The surface we are looking at is a helix and its neighbouring strands and loops, on a sulfotransferase family protein from Gemmobacter. Our binder, a nanobody, covers it with its three CDR loops and a little framework.

Here is the target: MPVYTIAGRRILFVHVPKTGGMAISAALQQAGDMRFDAPVRHDGHRFQPRHAAADTITSFYDTDWFDFIFLVVRDPVARAVSEYRYQRRKSGLHLARLIGFDTWLARALSRSAKDPSHRDNHFRPQTDFLLPQAQVFRYEDGLSAPLEALSALTGLDLTARLALRNPSPEPPFTPSDRSLDRLATAYRRDFETFGYPRPCP

And here is the starting nanobody: QVQLQESGGGLVQAGGSLRLSCAASGIDLSDTLMAWYRQTPGKQRERIAIISSGGETNYVDSVKGRFTISRDDAKNTMYLQMNSLIPEDTAVYYCNLKRLKDRRLNTFWGRGTQVTVSS

Predicted complex (target, then binder):
């Protein structure tokens, strides 16, 4: 659970997978005390999800305890492509190294439909991370915006701590029309809730 | 309700100095991030200096060492001291304030003040 105490302020970063969260976490870790580098027991339960969804968070915390709650969301098509590229870069034998995006996506979404927590919530719809009190930032608007909010809150300049992490090695590709349909169906509420344009085949 | 008013712009010869002020009204400057932006015609607005409520500052390379941002929270005012001005500094300068209130980031802009540096 990415809970931070910085300058006496309690911050919940709801870390949606593949939305730039590692760059944000790195900036926050340089600025203050962290509460997520080991398993945490709360109300007699051991708890360590980096990518905890909103229902898990509210089972352990009263969200009124936090001074600021935020998440970063991303275009659902771009997010899925980012996950595929991430899986291909991991060491060892992974399905993403053996098959193309369209086949990989079909299998991943089928598995996620049966088990929403599949791959540590990496395929979970982003709406499942949304808390009523959270400010939503869009990856496409740049990652300095959440750090500006945190700088206003803490009295530090956290924007200076944003390290550019830009993996550029893989060439662009366009998902097939069928994959775009699968993404539009599986992540319908993401497109609607966060105002991303639906892909049109 | 929240208003930001820039002043101190104008015409200055290269090598000269100007001091810009941004007066804030309708807002307490605690828990705020303040910045100066500038914009030349046909280009995107650029953040050139930032100051936190804790006094931490940062500058883009093109103004570093020549410009100094400061704030006086008792006067609800931010400043930009601009020294060693060059014609490339000619722009509209905007005051910007970001405040986190009720767990929401709010952004406020001034109307801008023109700075013109003649060669």
């Amino acid at each position: 659970m990415p809970v931070y105490t910085i300058a006496g302020r309690r911050i919940l970063f709801v870390h949606v997978p593949k939305t730039g969260g590692m760059a944000i976490s790195a900036a926050l870790q340089q600025a203050g005390d962290m509460r997520f580098d080991a398993p945490v027991r709360h109300d007699g339960h051991r708890f360590q999800p980096r990518h905890a969804a909103a229902d898990t968070i509210t089972s352990f915390y009263d969200t009124d305890w936090f001074d600021f709650i935020f998440l970063v969301v991303r275009d659902p098509v771009a997010r899925a492509v980012s996950e595929y590229r991430y899986q291909r870069r991991k060491s060892g034998l992974h399905l993403a190294r053996l098959i193309g995006f369209d086949t990989w996506l079909a299998r991943a979404l089928s598995r996620s439909a049966k088990d929403p927590s599949h791959r540590d919530n990496h395929f979970r719809p982003q709406t499942d991370f949304l808390l009523p009190q959270a400010q939503v930032f869009r990856y496409e608007d740049g990652l300095s915006a959440p750090l500006e909010a945190l700088s206003a809150l803490t009295g530090l300049d956290l924007t200076a701590r944003l390290a550019l992490r830009n993996p550029s090695p893989e060439p662009p590709f366009t998902p097939s029309d069928r994959s775009l349909d699968r993404l539009a169906t599986a992540y319908r509420r993401d497109f609607e809730t966060f105002g991303y344009p639906r892909p049109c085949p | 309700q929240v208003q930001l008013q820039e002043s101190g712009g104008g015409l200055v010869q290269a090598g000269g100095s100007l001091r810009l002020s941004c007066a804030a009204s309708g807002i307490d400057l605690s828990d705020t991030l303040m910045a100066w932006y500038r914009q030349t015609p046909g280009k995107q607005r650029e953040r050139i200096a930032i100051i936190s409520s804790g006094g931490e500052t940062n500058y883009v390379d093109s103004v570093k060492g020549r410009f100094t941002i400061s704030r006086d929270d008792a006067k609800n005012t931010m400043y930009l001291q601009m020294n060693s001005l060059i014609p490339e500094d000619t722009a509209v300068y905007y005051c910007n304030l970001k405040r986190l209130k009720d767990r929401r980031l709010n952004t406020f802009w001034g109307r801008g003040t023109q700075v013109t540096v003649s060669s």

Numbering is sequential along each chain, with no antibody scheme. Every structure and change in binding I describe is a model's prediction, not an observation. Each mutant is built on the best design so far, which I call the template, and compared with it.

We begin with S53M, which behaves in the model as a badly compromised binder. This CDR2 serine only grazes the target's G155. Methionine leaves no reliable pose, so crowding is only a guess.

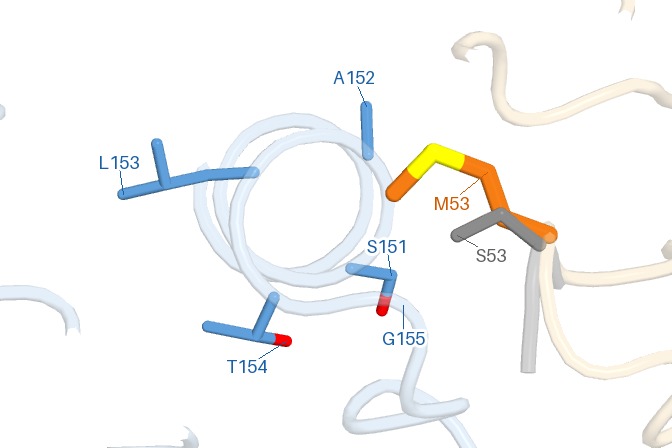
S53M near target residues S151 to G155, with the old side chain gray, the new one orange and the target blue. Here and below, any dashes link polar atoms that lie close in one sampled model; only those that persist from model to model count as bonds in the text.

Set T32I against the template, and predicted binding is far worse. The CDR1 threonine just brushes the target's A152, and with isoleucine the model cannot settle on a pose. So light a contact does not explain the loss.

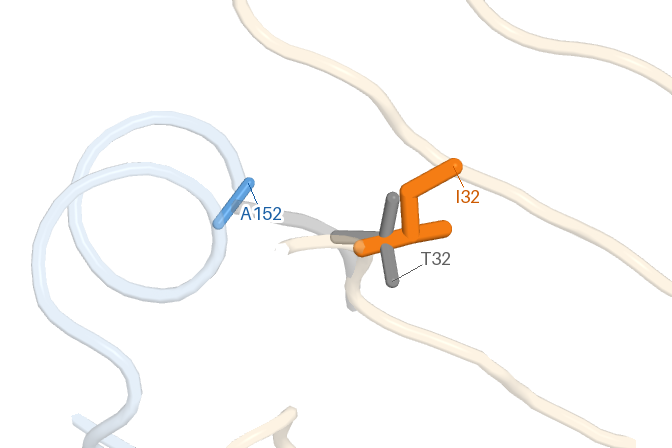
T32I beside the target's A152.

Under L105V, predicted binding is worse. This CDR3 leucine rests on the target's A149, while its backbone hydrogen-bonds to the target's Q135. The mutant's placement is uncertain, but the shorter valine may fail to reach the helix.

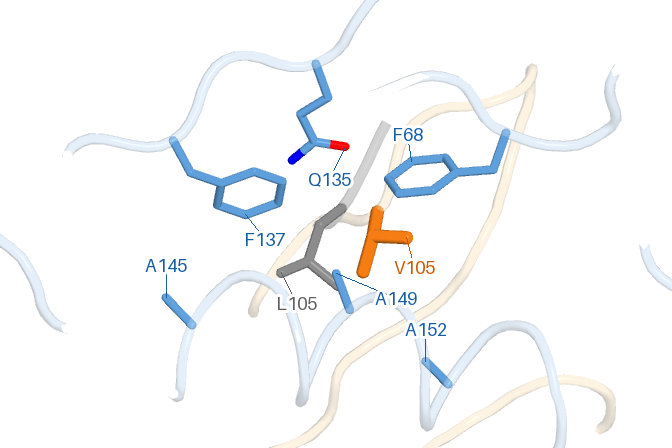
L105V with target residues Q135, F137 and A149.

The S52Y mutant is expected to bind far worse. The CDR2 serine lies against the target's G155 and L156 and hydrogen-bonds to the G155 backbone. Tyrosine gives no dependable pose, and its ring may be too large here.

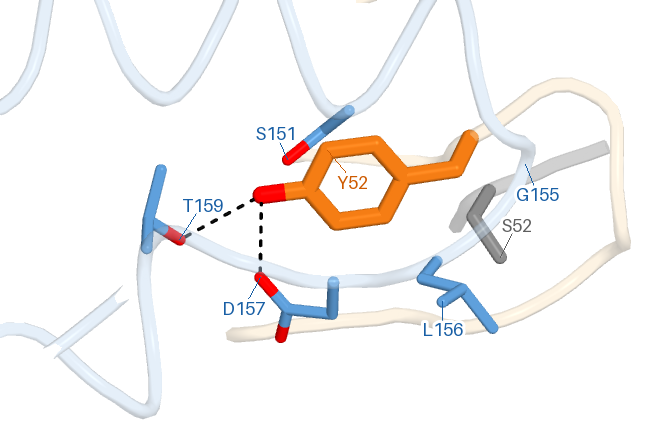
S52Y with target residues G155, L156 and D157.

With M34L, the binder is predicted to hold the target more firmly. Neither side chain at this CDR1 position makes steady contact, and the binder's D31 loses its salt bridge to the target's R9. The contacts don't explain the gain, though leucine may support the loop from within. M34L joins the template.

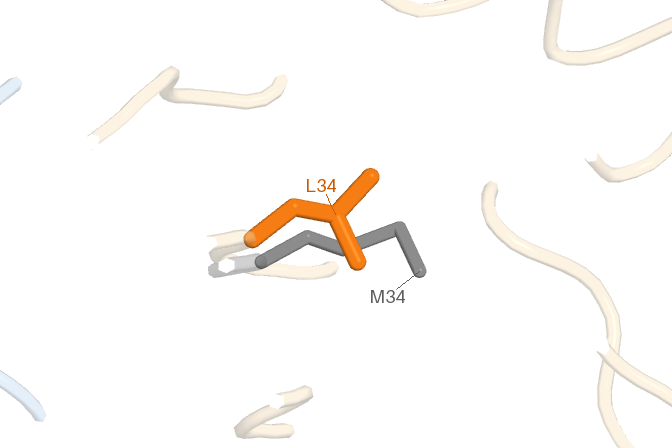
M34L, with no target residue close enough to draw.

Introducing L33R sharply decreases predicted affinity. This CDR1 leucine sits on the target helix, against E148, S151 and A152. Arginine might seem a partner for E148, but no credible pose emerges. Perhaps a long, charged chain fits this spot poorly.

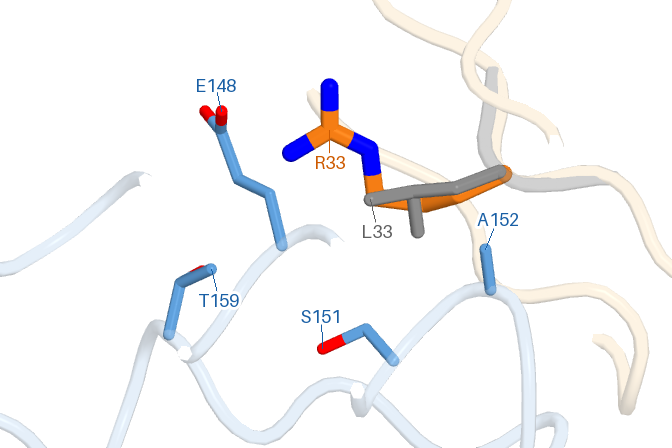
L33R, laid onto the template's pose, with target residues E148, S151 and A152.

L33H behaves in the model as a much weaker binder. In place of leucine's contacts with the helix, we get no trustworthy pose. A flat, polar ring is presumably a poor substitute for a branched hydrocarbon.

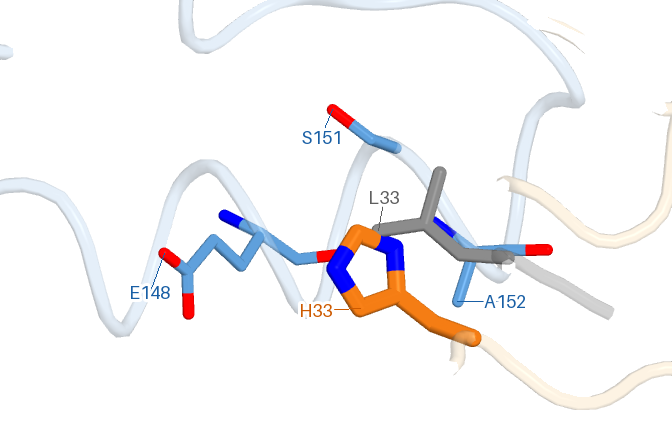
L33H with target residues E148, S151 and A152.

Now take L33V, R103D, R104Q and L105M together: against the template, the prediction is far worse. In the template, both leucines touch the helix, the binder's R103 forms a salt bridge with the target's D64, and its R104 contacts the target's Q133 and Q135. Aspartate could repel D64, but with four swaps and no clear pose, we cannot assign blame.

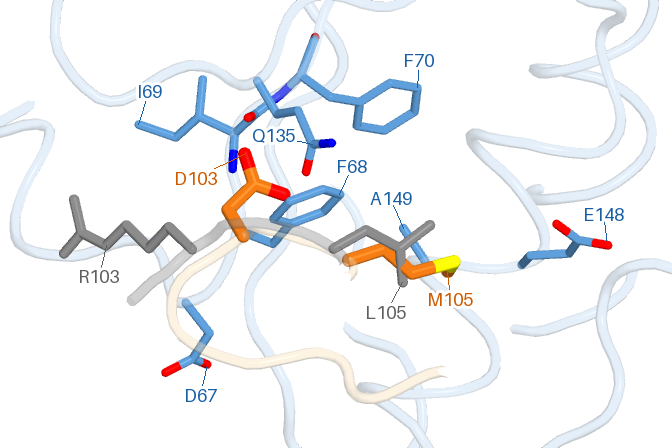
R103D and L105M, laid onto the template's pose, with target residues D67, F68, Q135 and A149.

Under S52P, predicted binding is better. Proline gives up serine's hydrogen bond, keeps the packing against the target's G155 and L156, and adds D157. The binder's N58 gains a hydrogen bond to D157, while its E56 leaves L156. A compact ring may fit where tyrosine does not, and may stiffen CDR2. We keep it.

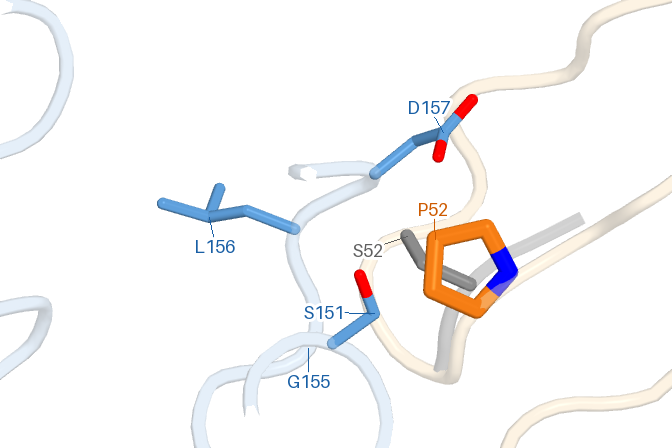
S52P with target residues G155, L156 and D157.

The L100I mutant is expected to bind better. At this CDR3 position, leucine touches the target's F68 and L153, and isoleucine reaches A149 as well. The binder's L105 also picks up the target's F137, and its R103 packs against D64, although framework R47 loses a hydrogen bond to the target's T159. Moving the branch seems to fill this hydrophobic patch better. L100I goes into the template.

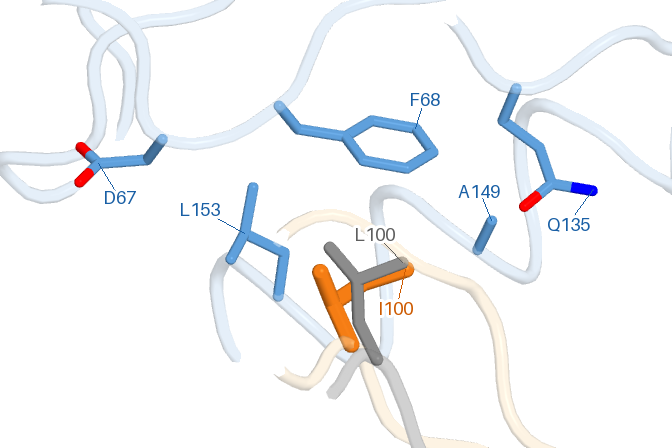
L100I with target residues F68, A149 and L153.

With L33F, the modelled hold on the target is far weaker. Phenylalanine touches the same three helix residues as leucine, and the binder's R47 and I50 even gain packing. But the binder's I100 loses the target's A149, and the D31 salt bridge to R9, which has reappeared in the template, breaks. The larger ring may be nudging the binder out of position.

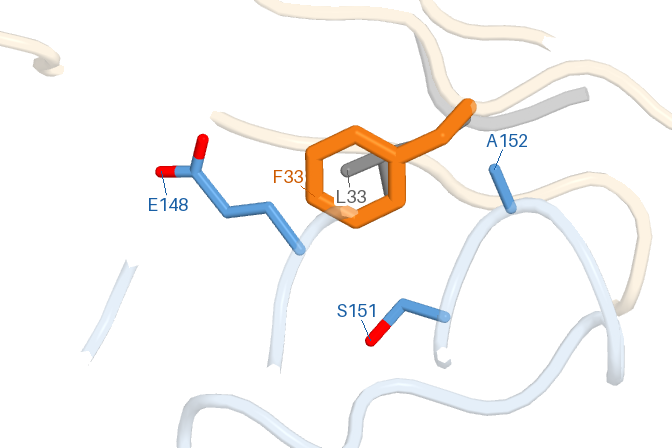
L33F against target residues E148, S151 and A152.

Introducing D31A, G55V, I100V and L105M greatly decreases predicted affinity. Alanine cannot pair with the target's R9, and V55 loses glycine's faint contact with the target's G155. V100 keeps isoleucine's partners, while M105 keeps the target's Q135 and A149 but loses F137. New hydrogen bonds from the binder's R47 and E56 apparently don't compensate, and no single swap can be blamed.

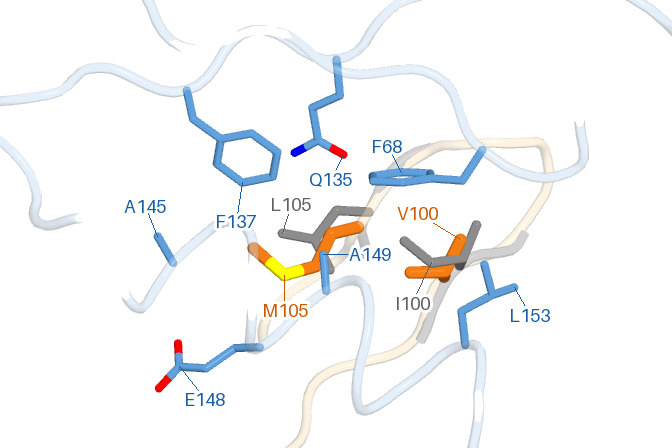
L105M and I100V with target residues F68, F137, A149 and L153.

The mutant with D28T, D31N, N58G and R103N behaves in the model as an improved binder. Position 28 makes no steady contact either way. N31 gives up the salt bridge to the target's R9, and G58 the hydrogen bond to its D157. At 103, arginine's links to the target's D64, F66 and D67 disappear. Asparagine instead lies against F68 and I69 and hydrogen-bonds to the backbones of I69 and Q133, as suits a short amide. The binder's R47 also engages the target's T159, and its E56 bonds to the D157 backbone. The credit belongs to the group, and all four are carried forward.

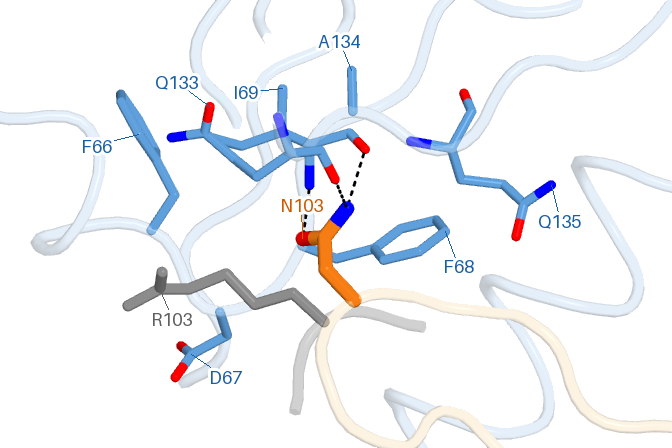
R103N with target residues F68, I69 and Q133.

Compared with that template, N31M, T32F, S53Q and E56W together are predicted to be far worse. The first three positions only skim the target, while the binder's E56 lies against the target's D157 and bonds to its backbone. The mutant has no convincing pose. Every swap adds bulk, which may be the trouble, but we cannot separate them.

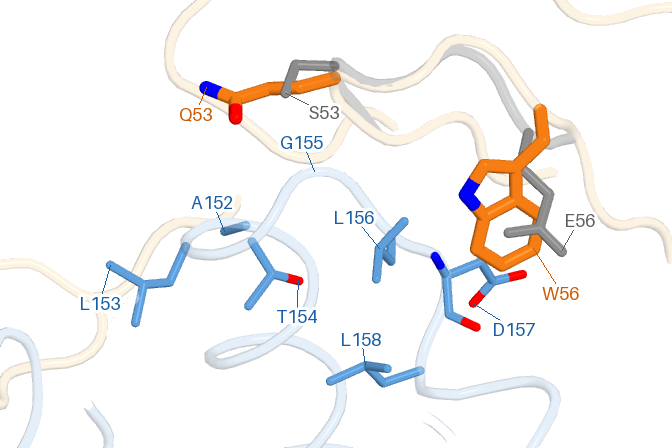
E56W and S53Q, laid onto the template's pose, with target residues G155, L156 and D157.

Under L33I, predicted binding is far worse. Isoleucine keeps the target's A152 but loses E148 and S151. Elsewhere, the binder's R47 loses its packing against T159 and its L105 leaves F137, while its R104 trades a hydrogen bond to A134 for contact with Q135. Size and hydrophobicity are essentially unchanged, so shape is the likely cause.

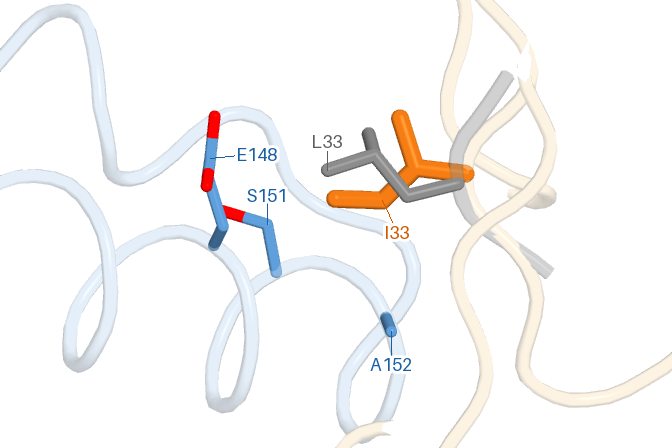
L33I with target residues E148, S151 and A152.

The best design, then, carries D28T, D31N, M34L, S52P, N58G, L100I and R103N. It is predicted to bind far better than the start, with a confidently modelled interface.

Here is its sequence: QVQLQESGGGLVQAGGSLRLSCAASGITLSNTLLAWYRQTPGKQRERIAIIPSGGETGYVDSVKGRFTISRDDAKNTMYLQMNSLIPEDTAVYYCNLKRIKDNRLNTFWGRGTQVTVSS

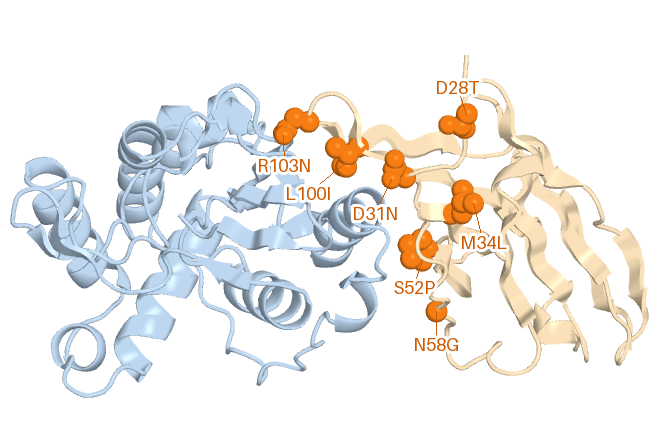
The final complex, with the target pale blue, the binder pale orange and the side chains that differ from the start as orange spheres.

So what does this target want? On its helix, the predictions favor precisely shaped aliphatic side chains: leucine at binder position 33 against E148, S151 and A152, isoleucine at 100 against F68, A149 and L153, and leucine at 105 against F137 and A149. Behind the interface, they prefer leucine at 34.

Around that core, the binder's R47 and K98 pair with the target's E148 in both the starting and final models, though neither is swapped. The target's G155 to D157 loop takes a compact proline at 52 and a backbone hydrogen bond from the binder's G54. Binder residues 103 to 105 bond to the target's I69 and Q133 to Q135, with asparagine at 103 favored as part of a group. The salt bridges to the target's R9 and D64 appear dispensable.

What the predictions advise against is replacing L33, even with isoleucine, shortening L105 to valine, putting tyrosine at 52, or adding bulk at 32 and 53, however lightly those two touch the target.